# Substitutions in a nanobody directed at a STAS domain

The target is a STAS domain-containing protein from Sphingomonadales.

Target sequence: MVVVFGESANIRAIEGIRTTLLEAFQLHDDLELDVSQVAEADLSFLQLIEAARKFAATEGKRIRLTAPATASLAALLDRAGILAGDPAGIDDFWLKGDVQ

Starting nanobody, numbered sequentially like the target: QVQLQESGGGLVQAGGSLRLSCAASGNTSSIISMGWYRQAPGKEREFVAGITRDGIAFYADSVKGRFTISRDNAKNTVYLQMNSLKPEDTAVYYCAVSDGYVLDFGLSGIYWGQGTQVTVSS

Folding the sequences together gives this model.
Amino acid sequence: MVVVFGESANIRAIEGIRTTLLEAFQLHDDLELDVSQVAEADLSFLQLIEAARKFAATEGKRIRLTAPATASLAALLDRAGILAGDPAGIDDFWLKGDVQ
Amino acid sequence: QVQLQESGGGLVQAGGSLRLSCAASGNTSSIISMGWYRQAPGKEREFVAGITRDGIAFYADSVKGRFTISRDNAKNTVYLQMNSLKPEDTAVYYCAVSDGYVLDFGLSGIYWGQGTQVTVSS
């Protein structure tokens, strides 16, 4: 299942995004997220995706990006401190994506 | 009660394009997601693409990059732009609407169109 986010991925959109990911994981074991169109993101979006990563790992499911995070998302991740401390897990998800 | 009006099916050569439309009318206030399933002869109905009221789009792996779903909330209408069509895309395409965010979640609340035939010749 490929999930394509719109331009706004912030606190105003977060409940719809959260419900969407929860429903998608109940139906599918492997999600690809396309964030390439996201122009307006904030900390709530980053935290939600991080929670989804941890949920997927706990449930034996997979989640990945279709491409590496854009420069704007990478900068937000860095400012929020989300990329700190574990390059083998969190950094691989956000910065490498699925480039094959 | 919801009524769905589908249009845009037909016959096209491989590599060609079609655009499907589906307008919802009636008691549409509960519709969260709209989209498309398809059923080829002798196969089960399968999910193709869906889109939420908030514009989050979903694609089956087989159509990603070739099909684009879009929605006009003011008209309660969903569109499927199908590019680079293949013979394997030949099917009856069913419009569907749901009160779930992912179109096939909670299928008991889903409404179906009558279907429109898409035929892709080689």
């Amino acid at each position: 299942m490929v999930v394509v986010f719109g331009e706004s991925a912030n606190i105003r959109a977060i409940e719809g995004i959260r419900t969407t990911l929860l429903e998608a994981f109940q139906l599918h074991d492997d999600l690809e997220l396309d964030v390439s169109q996201v122009a307006e993101a904030d900390l709530s979006f980053l935290q939600l995706i991080e929670a989804a990563r941890k949920f997927a790992a706990t449930e034996g499911k997979r989640i990945r990006l279709t491409a590496p995070a854009t420069a704007s998302l990478a900068a937000l991740l860095d400012r929020a401190g989300i990329l700190a401390g574990d390059p083998a897990g969190i950094d691989d998800f956000w910065l490498k994506g699925d480039v094959q | 009660q919801v009524q769905l009006q589908e249009s845009g099916g037909g016959l096209v050569q491989a590599g060609g394009s079609l655009r499907l439309s589906c307008a919802a009318s009636g008691n549409t206030s509960s519709i969260i997601s709209m989209g498309w399933y398809r059923q080829a002869p002798g196969k089960e109905r399968e999910f193709v693409a869906g889109i939420t009221r908030d514009g989050i789009a979903f694609y089956a792996d087989s159509v990603k990059g070739r099909f684009t779903i879009s929605r006009d909330n003011a008209k309660n209408t969903v569109y499927l732009q199908m590019n680079s069509l293949k013979p394997e895309d030949t099917a009856v395409y069913y419009c569907a609407v749901s009160d779930g965010y992912v179109l096939d979640f909670g299928l008991s609340g889903i409404y179906w169109g009558q279907g429109t035939q898409v035929t892709v010749s080689s």

All structures and outcomes here are computational predictions, untested by experiment.

## 1. F105E

The CDR3 substitution F105E leaves predicted binding essentially unchanged, so the starting design remains the parent. Binder F105 lies against the target helix at E23, Q26 and L27, whereas glutamate finds no lasting contact. Binder L107 takes over the same three residues, which may offset the loss.

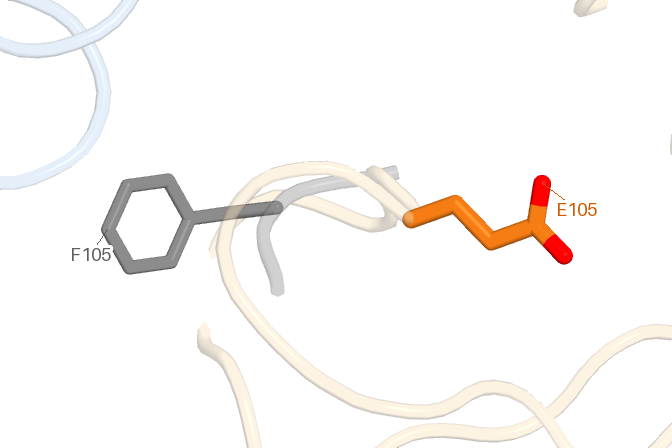
F105E, with the old binder overlaid on the new pose, shows the old side chain in gray and the new in orange, with no target residue (blue in close-ups) near enough to draw. These views use one predicted model apiece and draw its polar contacts as dashes; the text follows the consensus of the predictions, so the two can differ.

## 2. G100R, Y101R and D104N

The mutant combining G100R, Y101R and D104N is predicted to bind better and becomes the parent. Where glycine only grazes the target, R100 forms a salt bridge with E23 and a hydrogen bond to Q26. R101 preserves the tyrosine's contacts with target G16, T19, T20 and E23. N104 settles against target L27, while binder F105 leaves the helix. Added positive charge plausibly suits the acidic E23, although no substitution can be credited individually.

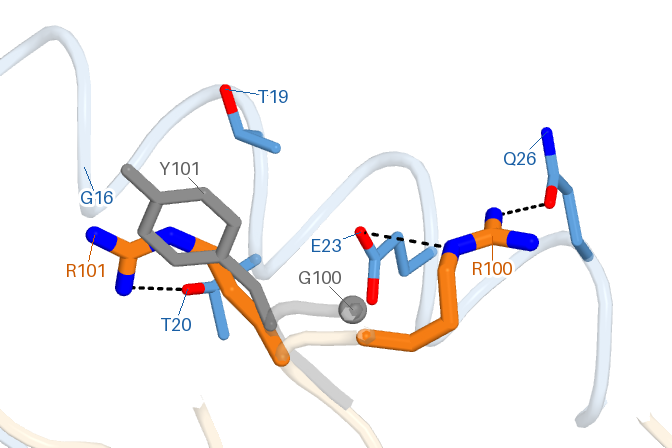
Y101R and G100R beside target G16, T19, T20, E23 and Q26.

## 3. T52S, L103F and N104W

Together, T52S, L103F and N104W are predicted to be severely damaging and are discarded. Binder positions 52 and 103 lose faint contacts with target T20 and L27, respectively, and position 104 trades target L27 for M1. Two adjacent aromatic rings may rearrange CDR3, but the contacts hardly explain so large a loss.

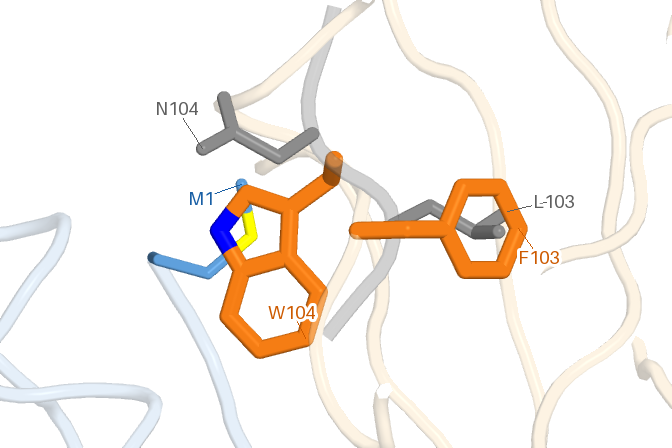
N104W and L103F near target M1, with the old binder overlaid on the new pose.

## 4. I56D and L103M

With I56D and L103M, the mutant scores far below the parent and is dropped. It cannot be placed reliably on the target. The parent's I56, in CDR2, rests on target F5, I17 and T20, whereas L103 only brushes target L27. A charge in that largely nonpolar patch is the likelier cause.

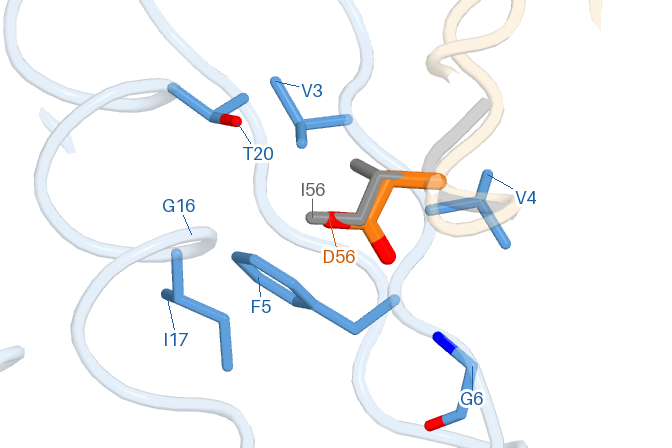
I56D overlaid on the parent's pose, near target F5, I17 and T20.

## 5. D54T

D54T alone greatly reduces predicted binding and is not kept. Binder D54 makes only glancing contact with target G16, yet the mutant has no dependable binding orientation. The contacts do not explain this; aspartate may help shape the CDR2 turn.

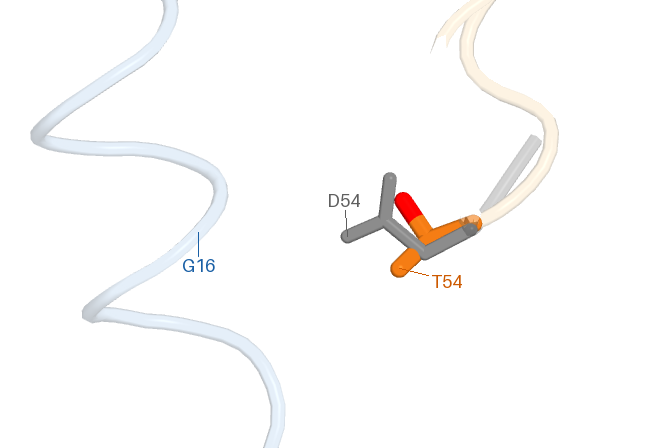
D54T overlaid on the parent's pose, beside target G16.

## 6. I56N

The I56N mutant is expected to be a much weaker binder and is rejected. Isoleucine's packing against target F5, I17 and T20 gives way to an uncertain pose. Asparagine is similar in size and uncharged, which suggests that polarity alone is enough to disrupt this patch.

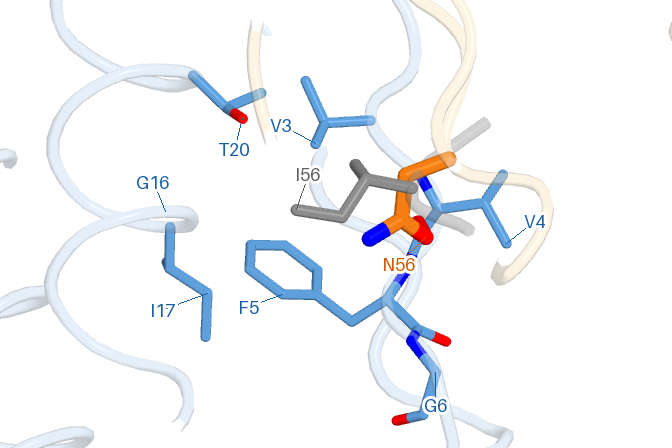
I56N facing target F5, I17, T20 and their neighbours.

## 7. T52Y, A57R and R100L

Combining T52Y, A57R and R100L gives a mutant predicted to bind far worse, and the parent stays. No reliable complex emerges. In the parent, T52 sits near target T20, A57 pairs its backbone with target V4, and R100 bonds to target E23 and Q26. Crowding in CDR2 and lost charge pairing are both possible, but cannot be separated.

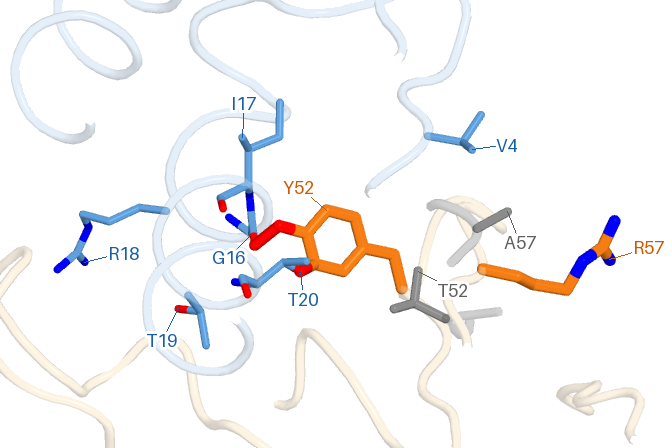
T52Y and A57R near target V4 and the helix from G16 to T20.

## 8. I56R, R100P and N104F

I56R, R100P and N104F are jointly predicted to be highly damaging and are not carried forward. The pose is again uncertain. The substitutions put a charge where I56 meets the nonpolar patch, remove the salt bridge to target E23, and add bulk beside target L27. Judging from I56N, the first could suffice.

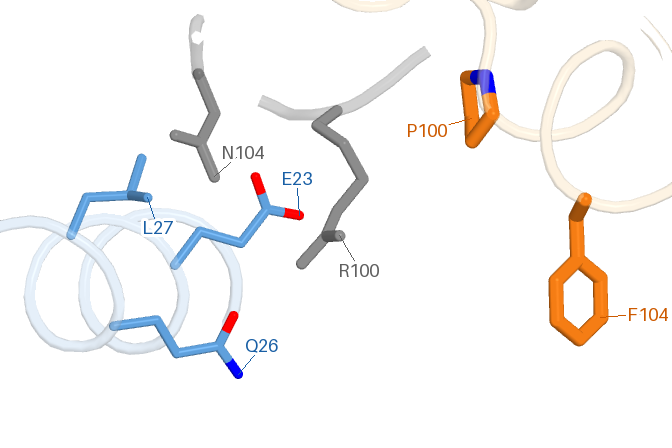
N104F and R100P overlaid on the parent's pose, near target E23, Q26 and L27.

## 9. F105P

F105P improves predicted binding, and this mutant becomes the parent. Neither residue holds a steady target contact here. Elsewhere, binder R101 gains a hydrogen bond to the backbone of target G16, and binder V102 loses its packing against target L27. Proline restricts the backbone, so it may act indirectly by shaping CDR3.

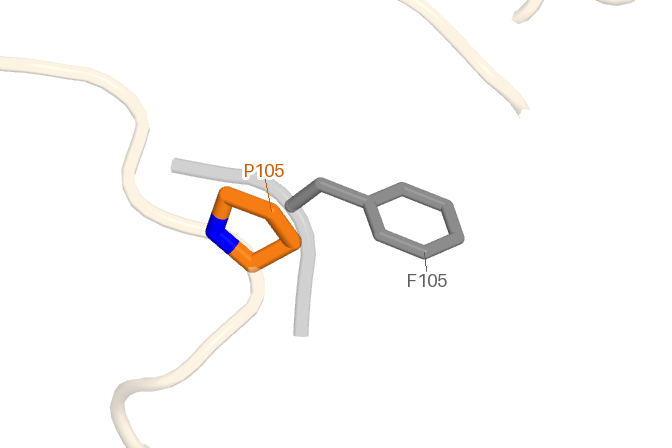
F105P, with no target residue near enough to draw.

## 10. R100N

R100N is predicted to be tolerated, with no gain, so arginine stays. In this parent R100 only grazes target E23, as does asparagine, suggesting that the earlier salt bridge is dispensable. Binder F58 loses contact with target T20, and binder V102 its hydrogen bond to target E23, without evident cost.

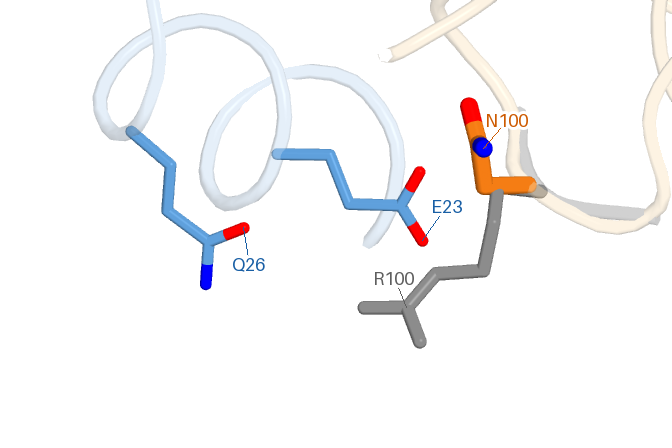
R100N beside target E23 and Q26.

## 11. F58L and S108P

The pair F58L and S108P is predicted to be advantageous and defines the new parent. Leucine covers the same target residues as phenylalanine, M1, V3 and T20, while position 108 has no stable contact before or after. Binder framework residue D61 gains a hydrogen bond to the backbone of target M1. A closer fit at 58 or a stiffer CDR3 could be responsible.

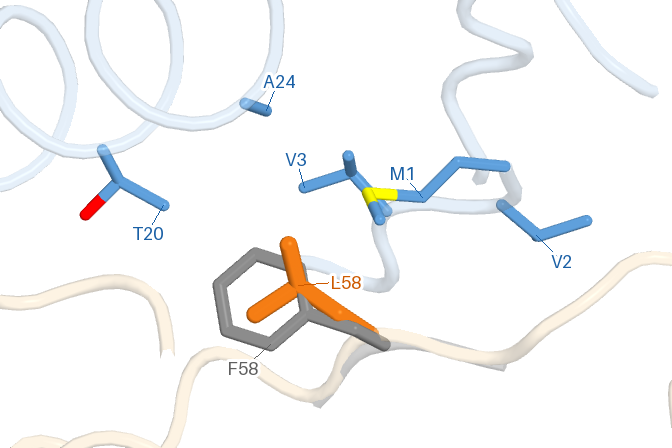
F58L among target M1, V2, V3, T20 and A24.

## 12. I56F and A57Y

The mutant carrying I56F and A57Y is predicted to bind worse and is set aside. F56 reaches target F5 and G16 as well as I17 and T20, and Y57 adds packing to its backbone bond with target V4. However, binder L58 loses target V3 and T20, and binder R101 loses its bond to G16. The larger rings appear to gain contacts at the expense of other residues.

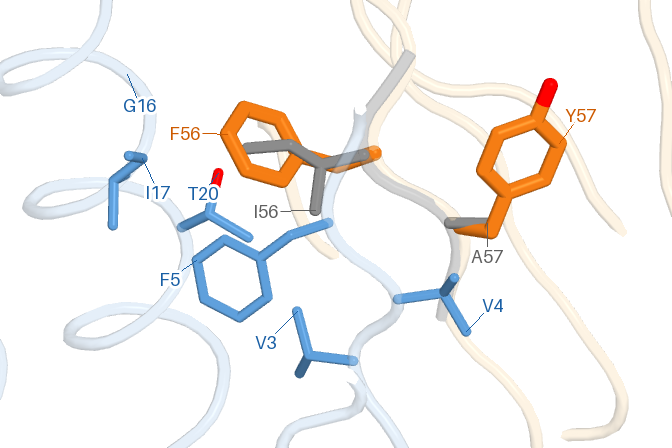
I56F and A57Y against target V4, F5, G16, I17 and T20.

## 13. L58F, R101Y and N104D

Restoring three starting residues through L58F, R101Y and N104D sharply reduces predicted binding, so the parent is retained. F58 keeps leucine's partners, and D104 lies more fully against target L27. Y101 still covers the helix but lacks arginine's hydrogen bonds to target G16 and T20. That may contribute, although the three effects are confounded.

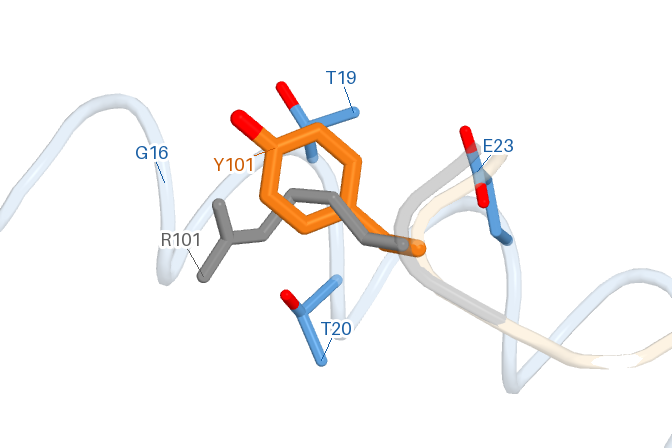
R101Y over target G16, T19, T20 and E23.

## 14. A57L and R101S

With A57L and R101S, predicted binding is about unchanged, and neither is adopted. L57 keeps the backbone bond to target V4 and adds packing there, while binder L58 loses target V3. S101 retains only packing against target T20 and the backbone hydrogen bond to target E23. Either arginine's additional bonds are not essential or L57 compensates for them.

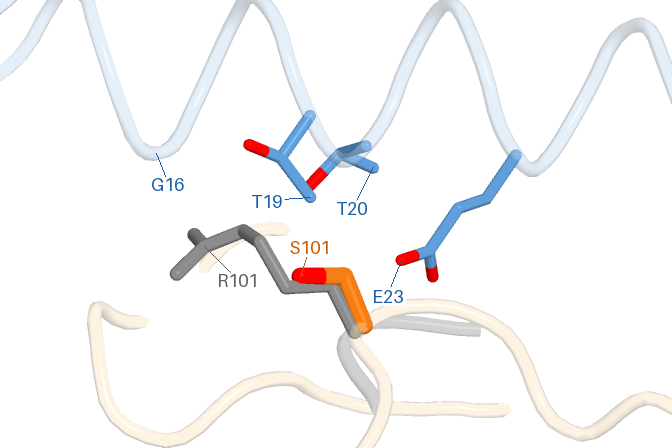
R101S over target G16, T19, T20 and E23.

## 15. L58V and Y59F

The L58V and Y59F mutant scores about level with the parent, which stays. The shorter V58 holds target M1 but no longer reaches V3 or T20. F59 preserves both backbone pairing with target V2 and packing against V4, so the tyrosine hydroxyl seems unnecessary.

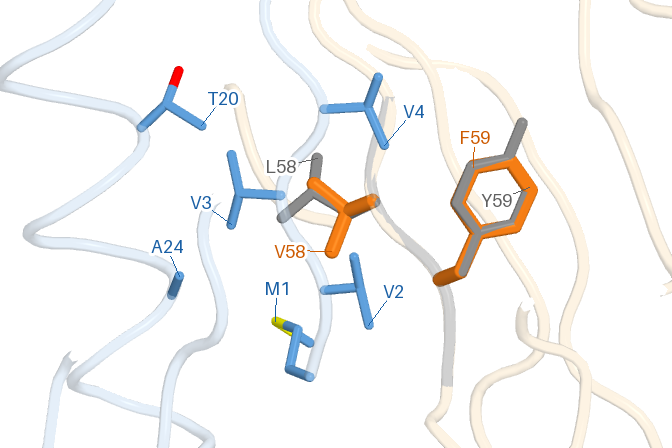
L58V and Y59F along target M1 to V4, with T20 and A24.

## 16. L58G, Y59F and N104S

L58G, Y59F and N104S yield what is expected to be a weaker binder, and are discarded. G58 scarcely meets target M1 and V2, whereas F59 keeps its contacts and S104 rests on target L27. Since Y59F is tolerated alongside valine, the likeliest cause is glycine, which removes nonpolar packing and tends to loosen a strand.

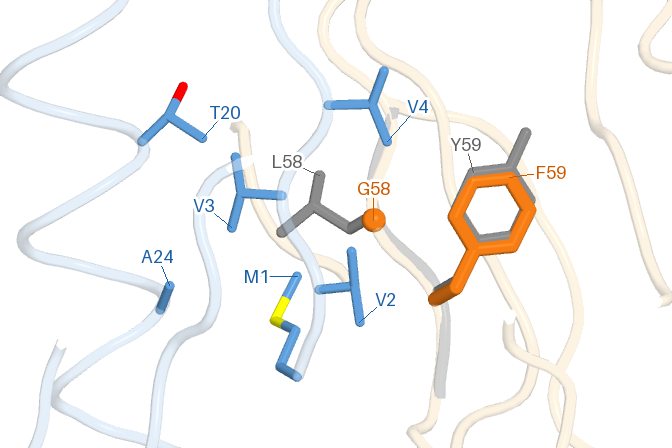
L58G and Y59F along target M1 to V4, with T20 and A24.

## 17. G55S, I56A and R101D

Predicted binding is reduced by G55S, I56A and R101D, and none is kept. S55 loses glycine's marginal contacts, and A56 is too short to reach target I17 and T20. D101 hydrogen-bonds to target T20 but brings a negative charge close to target E23. Lost packing and repulsion may both contribute.

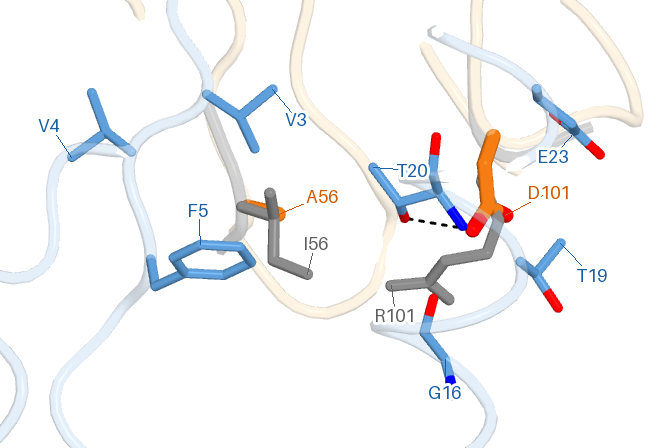
R101D and I56A near target V4, F5, T19, T20 and E23.

## 18. Y59I and L107E

Y59I and L107E are predicted to be tolerated, but do not displace the parent. I59 keeps the backbone bond to target V2 while losing V4, which binder A57 now packs against. E107 gives up a faint contact with target Q26, and binder L58 loses target V3 and T20. Backbone pairing at 59 seems to matter more than the ring.

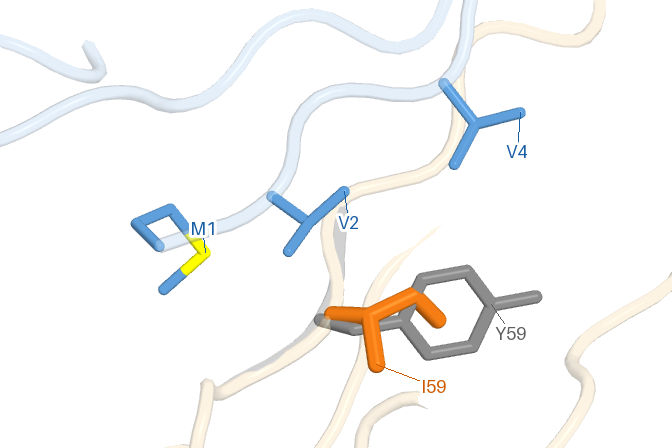
Y59I beside target M1, V2 and V4.

## 19. R101E and N104Y

The mutant with R101E and N104Y scores below the parent and is dropped. E101 lies on target T19, T20 and E23 but loses arginine's hydrogen bonds to G16 and T20, while Y104 packs against target L27. As with R101D, an acid near E23 is a plausible liability, although neither is tested alone.

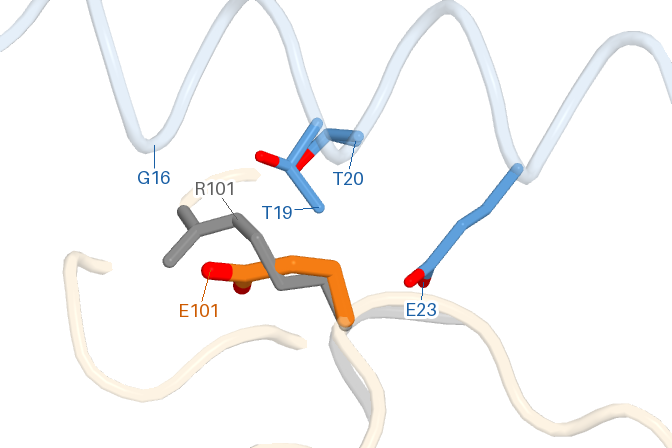
R101E over target G16, T19, T20 and E23.

## The resulting design and the target's preferences

The best design is mutant 11, which carries F58L, G100R, Y101R, D104N, F105P and S108P. It is predicted to bind far better than the starting nanobody, with a confidently modelled interface.

Final sequence: QVQLQESGGGLVQAGGSLRLSCAASGNTSSIISMGWYRQAPGKEREFVAGITRDGIALYADSVKGRFTISRDNAKNTVYLQMNSLKPEDTAVYYCAVSDRRVLNPGLPGIYWGQGTQVTVSS

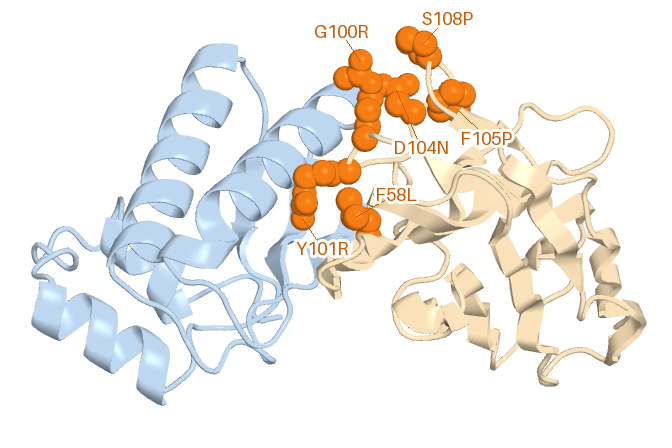
The final complex, with the target pale blue, the binder pale orange and side chains differing from the start as orange spheres.

The predictions favor a binder that grips both the target's first strand and the adjacent helix. On the strand, binder positions 57 and 59 pair through their backbones with target V4 and V2 and accept several side chains, supported by framework F47, D61 and K64. Position 58 suits a medium aliphatic residue such as leucine or valine. Position 56 favors isoleucine against target I17 and T20: every mutant replacing it fares worse, especially those with polar or charged residues there. Binder D54 is also best retained, despite its slight contact.

On the helix, binder positions 101 and 102 make backbone hydrogen bonds to target E23, with V102 also packing against target A24. The predictions favor arginine at 101, though serine is tolerated alongside A57L, and they disfavor mutants with an acid there. They also favor proline at 105, and possibly at 108, away from direct contact. Combinations that add aromatic bulk to CDR2 or strip the side chain from position 58 are predicted to weaken binding.